Side-chain replacements in a minibinder against an archaeal Roadblock/LAMTOR2 domain-containing protein

The surface covered by the binder consisted of a helix of the target and the loops beside it, where leucines, an isoleucine and an alanine lay among asparagines and basic residues. The target was a Roadblock/LAMTOR2 domain-containing protein from Archaea, possibly one domain of it, and the binder had 90 residues. All structures and binding outcomes here were predicted by computation, and none was measured.

Target sequence: MNKIDVNELLRLVELNVGSIPLSAVAIIDMNFRIWAVKGKLEDILEVLKKYENVLLSKMKTGEEIHNDGSFLMKVTDKSYVLAAVKNPLLIKIAIANLRGRINALSSFYVLDKLIDESDLSNKNSSPSRTL

Starting binder: SPYTFKDGVDEVYEETVEYQESLLESEDPDAITEESIEIGEIMIKSFKDLMEAFLEEHADEDVEEDREEMEEQLERMEELLEELRKRLRQ

Modelled complex:
Amino acid sequence: MNKIDVNELLRLVELNVGSIPLSAVAIIDMNFRIWAVKGKLEDILEVLKKYENVLLSKMKTGEEIHNDGSFLMKVTDKSYVLAAVKNPLLIKIAIANLRGRINALSSFYVLDKLIDESDLSNKNSSPSRTL
Amino acid sequence: SPYTFKDGVDEVYEETVEYQESLLESEDPDAITEESIEIGEIMIKSFKDLMEAFLEEHADEDVEEDREEMEEQLERMEELLEELRKRLRQ
Repeated sequence: MNKIDVNELLRLVELNVGSIPLSAVAIIDMNFRIWAVKGKLEDILEVLKKYENVLLSKMKTGEEIHNDGSFLMKVTDKSYVLAAVKNPLLIKIAIANLRGRINALSSFYVLDKLIDESDLSNKNSSPSRTL
Repeated sequence: SPYTFKDGVDEVYEETVEYQESLLESEDPDAITEESIEIGEIMIKSFKDLMEAFLEEHADEDVEEDREEMEEQLERMEELLEELRKRLRQ
């Protein structure tokens, strides 16, 4: 099956941060391509700027970085969760919940295959993408 | 070794207790507030939800030792929450 329900992936993230309210959620790959967004794209792009110098390819699954009420976590071989936490005092709880429940995100492996296919296509061309 | 589901449970417990103890040990007389109590309540609810998810995922396994540990962790967090509530009322 080539089609992914990205809204279901975003819902799984929200379910697995332990009832901690998130103000924004996105799913990205190691090249900072955005595959799913809950909320305004502009808000996600602003949060992403905090991580623009991070070498995502060097992160291991379960590894995270956080800044000022947002975090970035590698959840599968190719996929990362970027989230903003409404109350910054709860960020470590949200991180611990998501990391502990990382196996509940097994549906992200379907997205990993699409990411790999996209990377192969990009080596041979410069495709246009719509977010 | 790989990070496990139980490691996540333990981390939520440790962060919750660290937060609660920081409030109880603070020299600031205004450190304990209705908002800080509410934050602690949210942390404990998150732990309960994670504990329930762990037990559901391992329903077919013998995890009695883990269950007993998680129940002790919950009891500890609830005791600290009640102490915070008592100090707020003073």

The target helix presented K92, I93, A96, N97, R99, G100 and R101, with N87, L89 and L90 in the preceding loop. The binder faced them with its N-terminal loop and first two helices. Each variant was built on and compared with the reference, the best design up to that point. Replacements always refer to the binder.

The first variant was F5L+E11M, both in helix 1. F5 had rested against target R101, while E11 had lain on target A96 and formed a salt bridge with R99. Predicted binding was stronger, and this became the reference. L5 only grazed target G100 and R101, and M11 lay against A96 and R99. The salt bridge was apparently dispensable, although neither replacement could be credited alone.

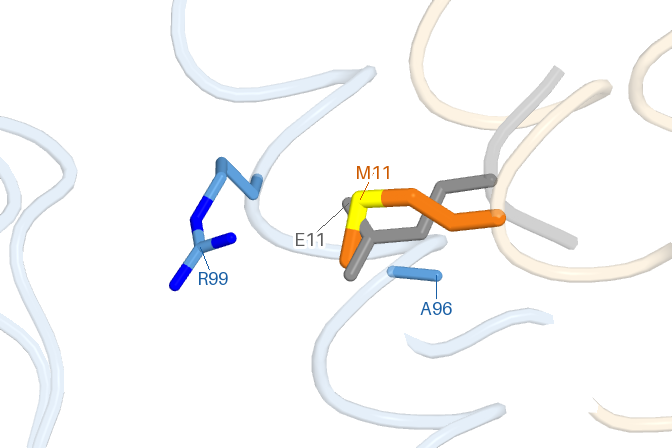
E11M beside target A96 and R99, with the old side chain in gray, the new one in orange and target residues in blue. Each close-up shows one of several predicted models, with close polar atoms joined by dashes; some don't hold up in repeat predictions, and the text doesn't count them.

L5A+E15Y changed the leucine near target G100 and R101 and a helix 1 glutamate that lay along target K92. The calculation disfavored the pair. A5 made a backbone-to-backbone hydrogen bond with G100, and Y15 contacted both K92 and target I93. Losing a negative charge beside the lysine, or the bulk of the leucine, may have outweighed these additions.

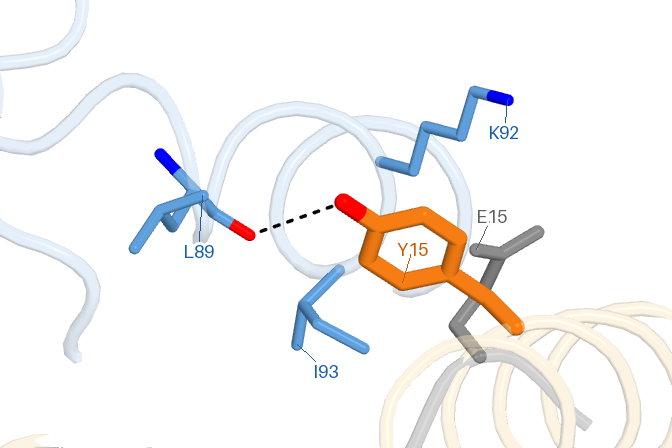
E15Y with target L89, K92 and I93.

L5Y put an aromatic ring back where leucine had brushed target G100 and R101. The modelled interaction became much weaker. Y5 lay against R101, as the original phenylalanine had, so added contact there was no benefit in itself. A large, rigid ring may have been hard to accommodate.

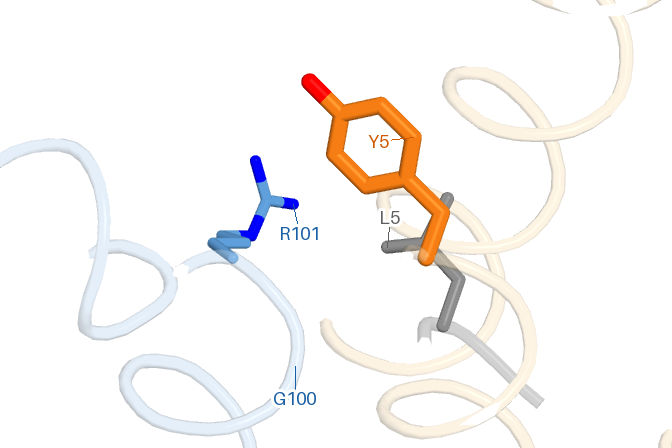
L5Y with target G100 and R101.

In helix 2, M43I replaced a methionine that sat on target L90 and I93. It was predicted to bind far worse. I43 reached the same residues and binder E15 gained contact with I93, but binder I42 lost its packing on L90. Isoleucine branches close to the backbone, and probably fitted this hydrophobic patch less well than flexible methionine.

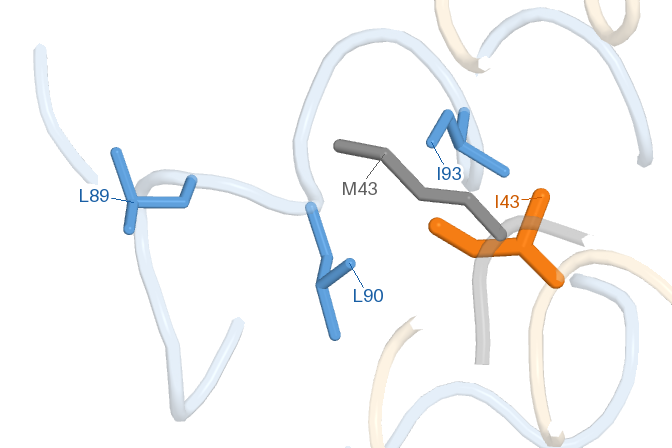
M43I with target L89, L90 and I93.

E35F exchanged a helix 2 glutamate that only skimmed target N87. Predicted binding was essentially unchanged, and the reference stayed. The phenylalanine made equally little contact, suggesting that this position was too peripheral for a hydrophobic ring to bury much surface.

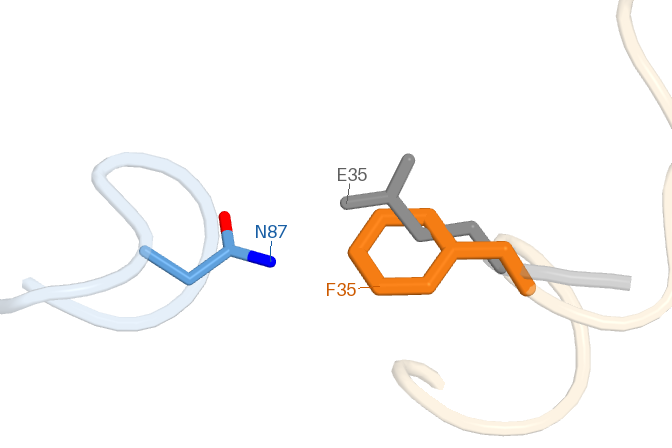
E35F with target N87.

E35Y+L50V altered that glutamate near target N87 together with a helix 2 leucine lying against target N97 and R101. The calculation strongly disfavored it. Y35 hydrogen-bonded to N87 and binder S1 met target I102, but V50 hardly reached either of the leucine's partners. The shorter side chain at 50 was the likelier cause, though it was not tested alone.

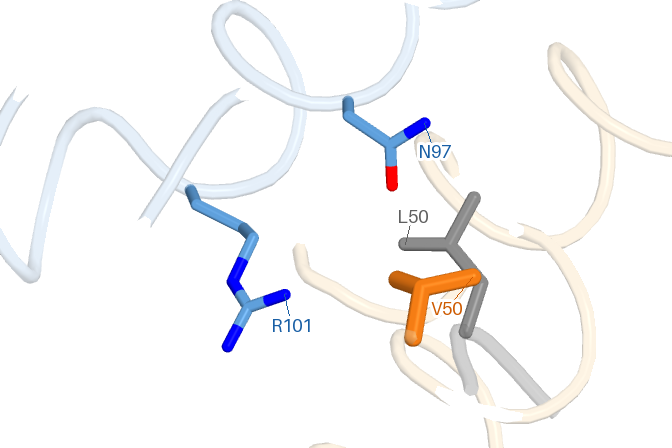
L50V with target N97 and R101.

Y3I replaced the N-terminal loop tyrosine, which in the reference rested on target G62 and R99. Predicted binding was weaker. I3 kept both contacts and added target I102, while binder M43 lost its contact with target L90. A flat ring may have suited the glycine backbone and arginine side chain better than a branched aliphatic group did.

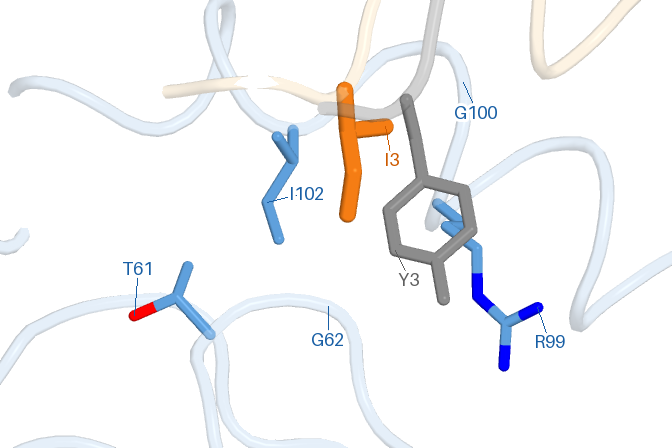
Y3I with target T61, G62, R99, G100 and I102.

T4S+D49S changed two residues with only glancing contacts, T4 in the loop with target G100 and D49 in helix 2 with target R101. The modelled interaction stayed about level, and the pair was not kept. S4 remained marginal, while S49 hydrogen-bonded to R101, including through backbone. Such exposed bonds compete with water and may have offered little net gain.

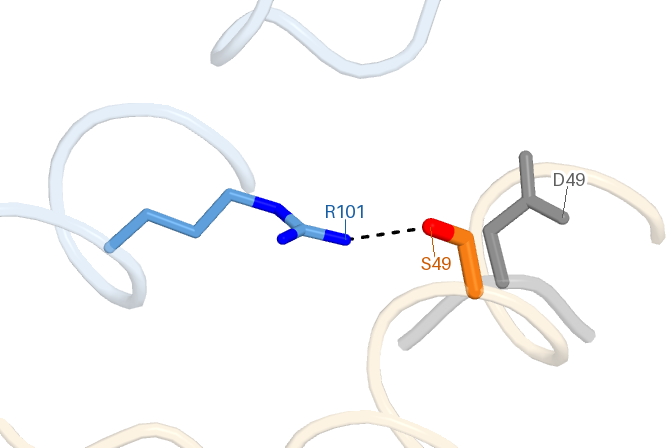
D49S with target R101.

Y3F+I42Q removed the hydroxyl from the tyrosine on target G62 and R99 and replaced a helix 2 isoleucine nestled against target L90. This variant was predicted to bind worse. F3 preserved the tyrosine's contacts, whereas Q42 made only faint contact with target S19 and L90. That pointed to lost hydrophobic packing at 42, without excluding a role for the hydroxyl.

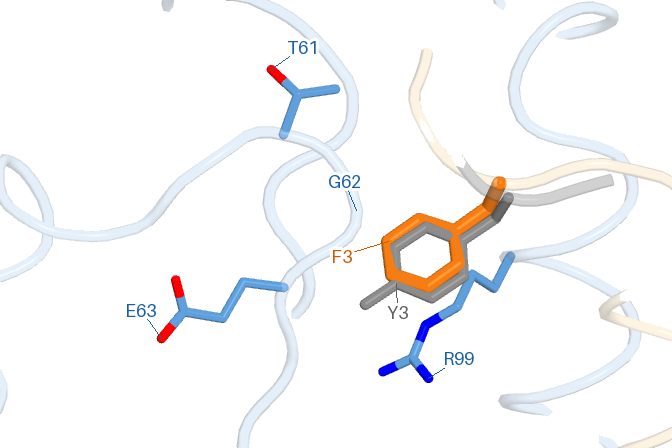
Y3F with target T61, G62, E63 and R99.

E15D shortened the glutamate lying along target K92 by one methylene. Predicted binding fell sharply. D15 still contacted K92, so the contacts did not explain the size of the loss. Aspartate's shorter reach and lower helix propensity were possible reasons, and charge alone was evidently not enough.

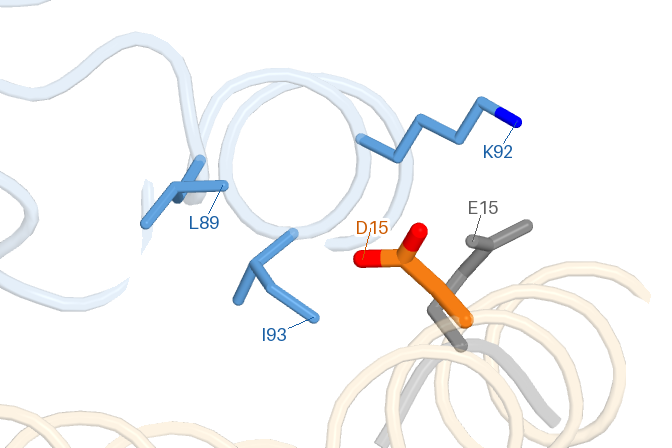
E15D with target L89, K92 and I93.

S46N+L50D changed neighbors on helix 2: the serine had hydrogen-bonded to target N97, and the leucine had covered N97 and R101. The variant was heavily disfavored by the calculation. The complex could not be modelled reliably, so no new contacts could be assigned. A larger residue at 46 or a partly buried charge at 50 might have disrupted the fit.

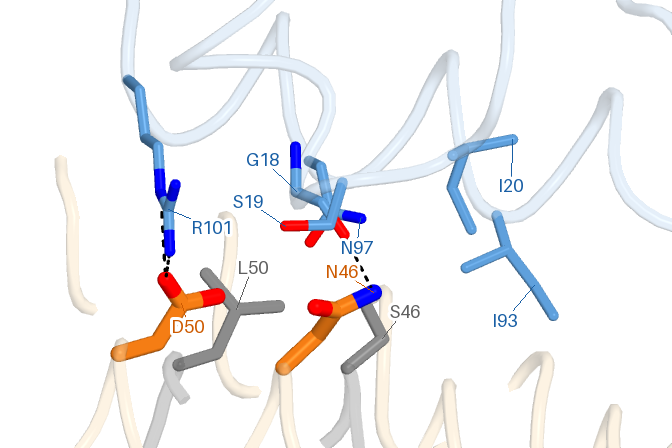
S46N+L50D with target G18, S19, I20, I93, N97 and R101.

Y3D+L5H replaced the tyrosine against target G62 and R99 and the leucine at the edge of target G100 and R101. The modelled interaction was far weaker. H5 settled on G100, but D3 found no consistent partner, despite the arginine in this region. Losing the ring at 3 plausibly contributed, as might introducing one at 5.

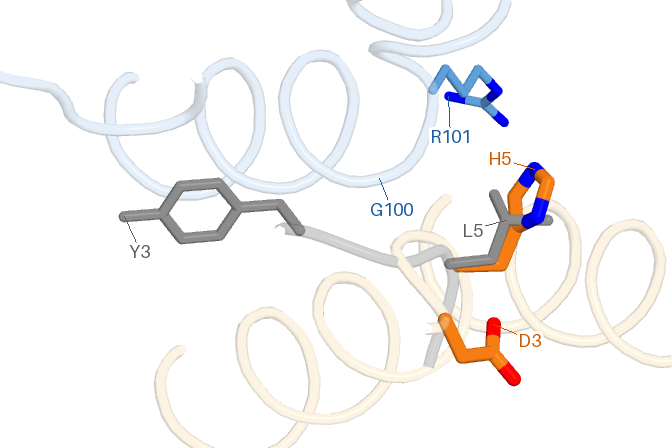
Y3D+L5H with target G100 and R101, with the old binder superimposed on the new pose.

I42L+A53G changed the isoleucine on target L90 and a helix 2 alanine just within reach of target R101. It was predicted to bind much worse. L42 only brushed target S19 and L90, and G53 had no lasting contact, although binder D49 gained a backbone hydrogen bond to R101. Leucine's different shape may have loosened the packing, and glycine may have destabilized the helix.

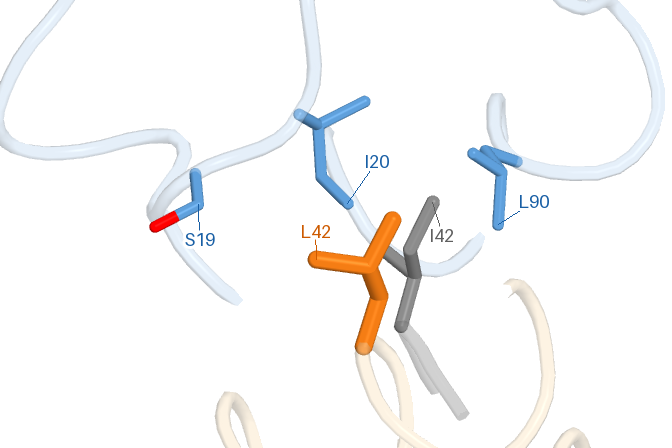
I42L with target S19, I20 and L90.

M11D returned an acidic residue to the position where methionine lay against target A96 and R99. The calculation favored it, making it the new reference. D11 scarcely contacted A96 and showed no salt bridge. Binder Y3 and L5 now sat on target G100, and D49 made a backbone hydrogen bond to R101, while Y3 left target G62 and I39 drew back from L89. The shorter side chain may have let the binder settle differently, with its charge suiting the basic surroundings.

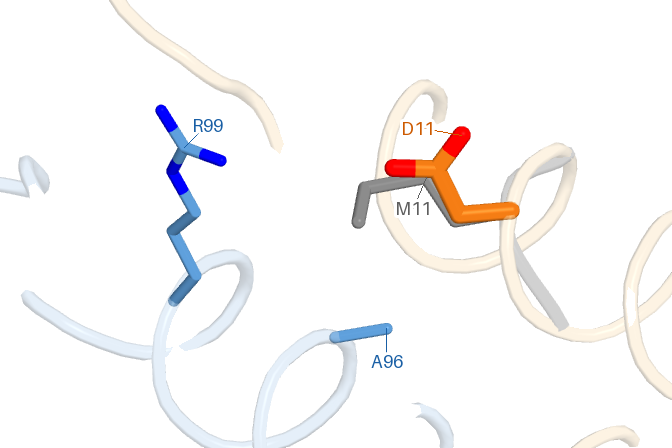
M11D with target A96 and R99.

I39V trimmed a helix 2 isoleucine that by then only skirted target N87, L89 and L90. Predicted binding hardly moved, and isoleucine was retained. V39 fitted against both leucines despite being smaller, which suggested that either branched side chain could serve at this edge.

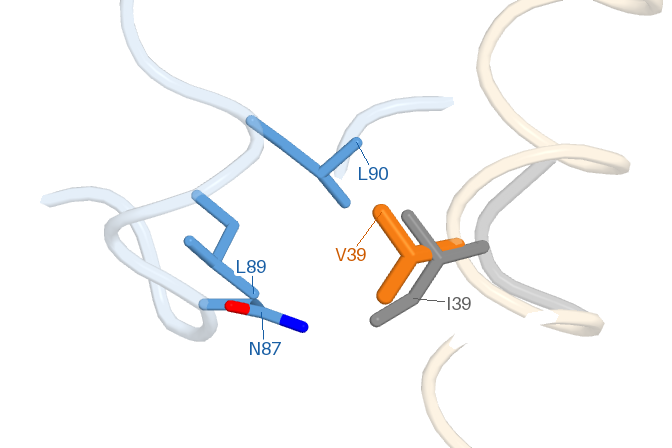
I39V with target N87, L89 and L90.

V9A+A53D changed residues in helices 1 and 2, neither of which had a persistent target contact in the reference. The modelled interaction grew stronger, and this became the reference. A9 still had no partner, while D53 formed a salt bridge with target R101 and binder D49 lost its backbone hydrogen bond to that residue. The charge pair was the likely benefit, although alanine might also have helped by stabilizing helix 1.

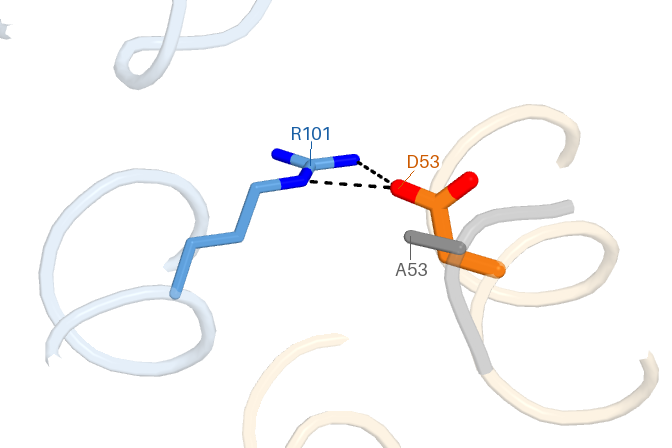
A53D with target R101.

Y3W enlarged the aromatic residue that now lay on target R99 and G100. It was predicted to bind about as well, so tyrosine stayed. W3 contacted target G62 and R99. Binder L5 gained a backbone hydrogen bond with G100 and contact with R101, and I39 regained target L89. Either ring appeared to provide a suitable broad face for the arginine.

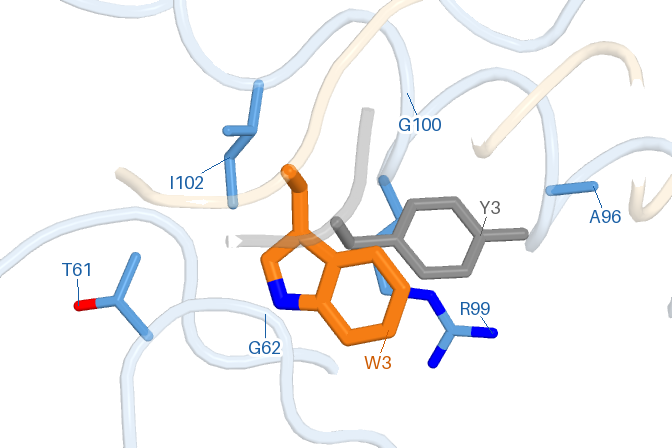
Y3W with target T61, G62, A96, R99, G100 and I102.

Y3V+E35R replaced the tyrosine on target R99 and G100 and reversed the charge of the glutamate near target N87. Predicted binding was weaker. V3 kept only R99, R35 remained at the fringe of N87, and binder L5 gained a backbone hydrogen bond with G100. The loss agreed with the earlier isoleucine result at position 3, though added positive charge near a basic surface could also have counted.

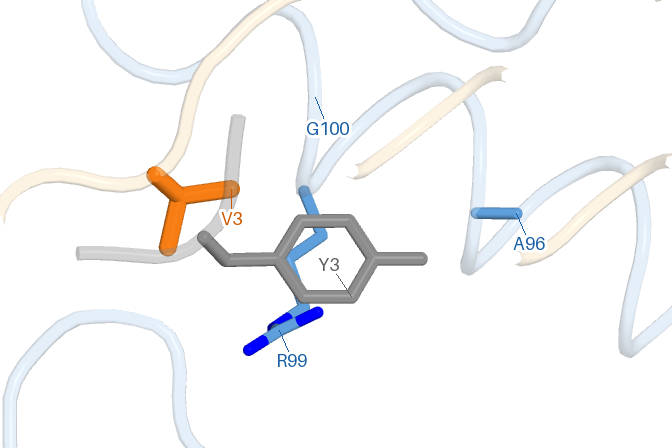
Y3V with target A96, R99 and G100.

The best design overall was the reference established by V9A+A53D, which differed from the start by F5L+V9A+E11D+A53D. It was predicted to bind far better than the starting binder, and its interface was modelled with confidence.

Final binder: SPYTLKDGADDVYEETVEYQESLLESEDPDAITEESIEIGEIMIKSFKDLMEDFLEEHADEDVEEDREEMEEQLERMEELLEELRKRLRQ

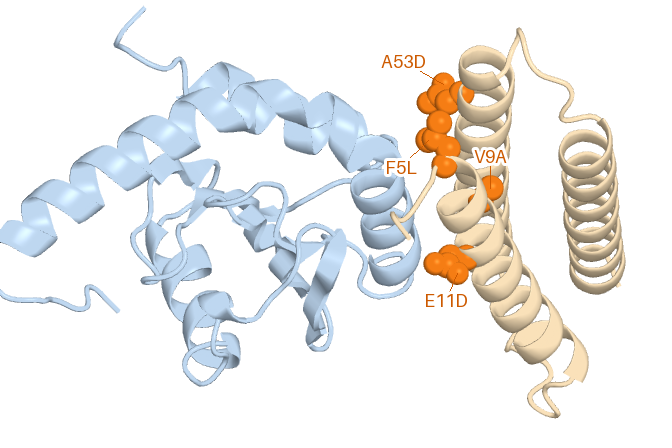
The whole final complex, with the target in pale blue, the binder in pale orange and side chains that differ from the start as orange spheres.

The predictions favored a closely fitted hydrophobic center, with binder I42 and M43 on target L90, and M43 and V12 on target I93. Methionine was clearly preferred to isoleucine at 43. Beside this center, they favored a long acidic E15 along target K92 and a large aromatic residue, tyrosine or tryptophan, at position 3 against target R99. The best design also held target N97 with a hydrogen bond from the small S46, covered N97 and R101 with L50, and paired D53 with R101. The support for I42, S46, L50 and D53 came from paired replacements, and V12 was never varied.

At the edges, the calculation preferred aspartate to methionine at binder position 11 and leucine to tyrosine at 5, and it tolerated some change at 4, 35, 39 and 49. Its results argued against shortening E15, removing the ring at 3, or reshaping the side chains at 42, 43, 46 and 50. Extra contacts or hydrogen bonds at the rim did not, by themselves, reliably strengthen predicted binding.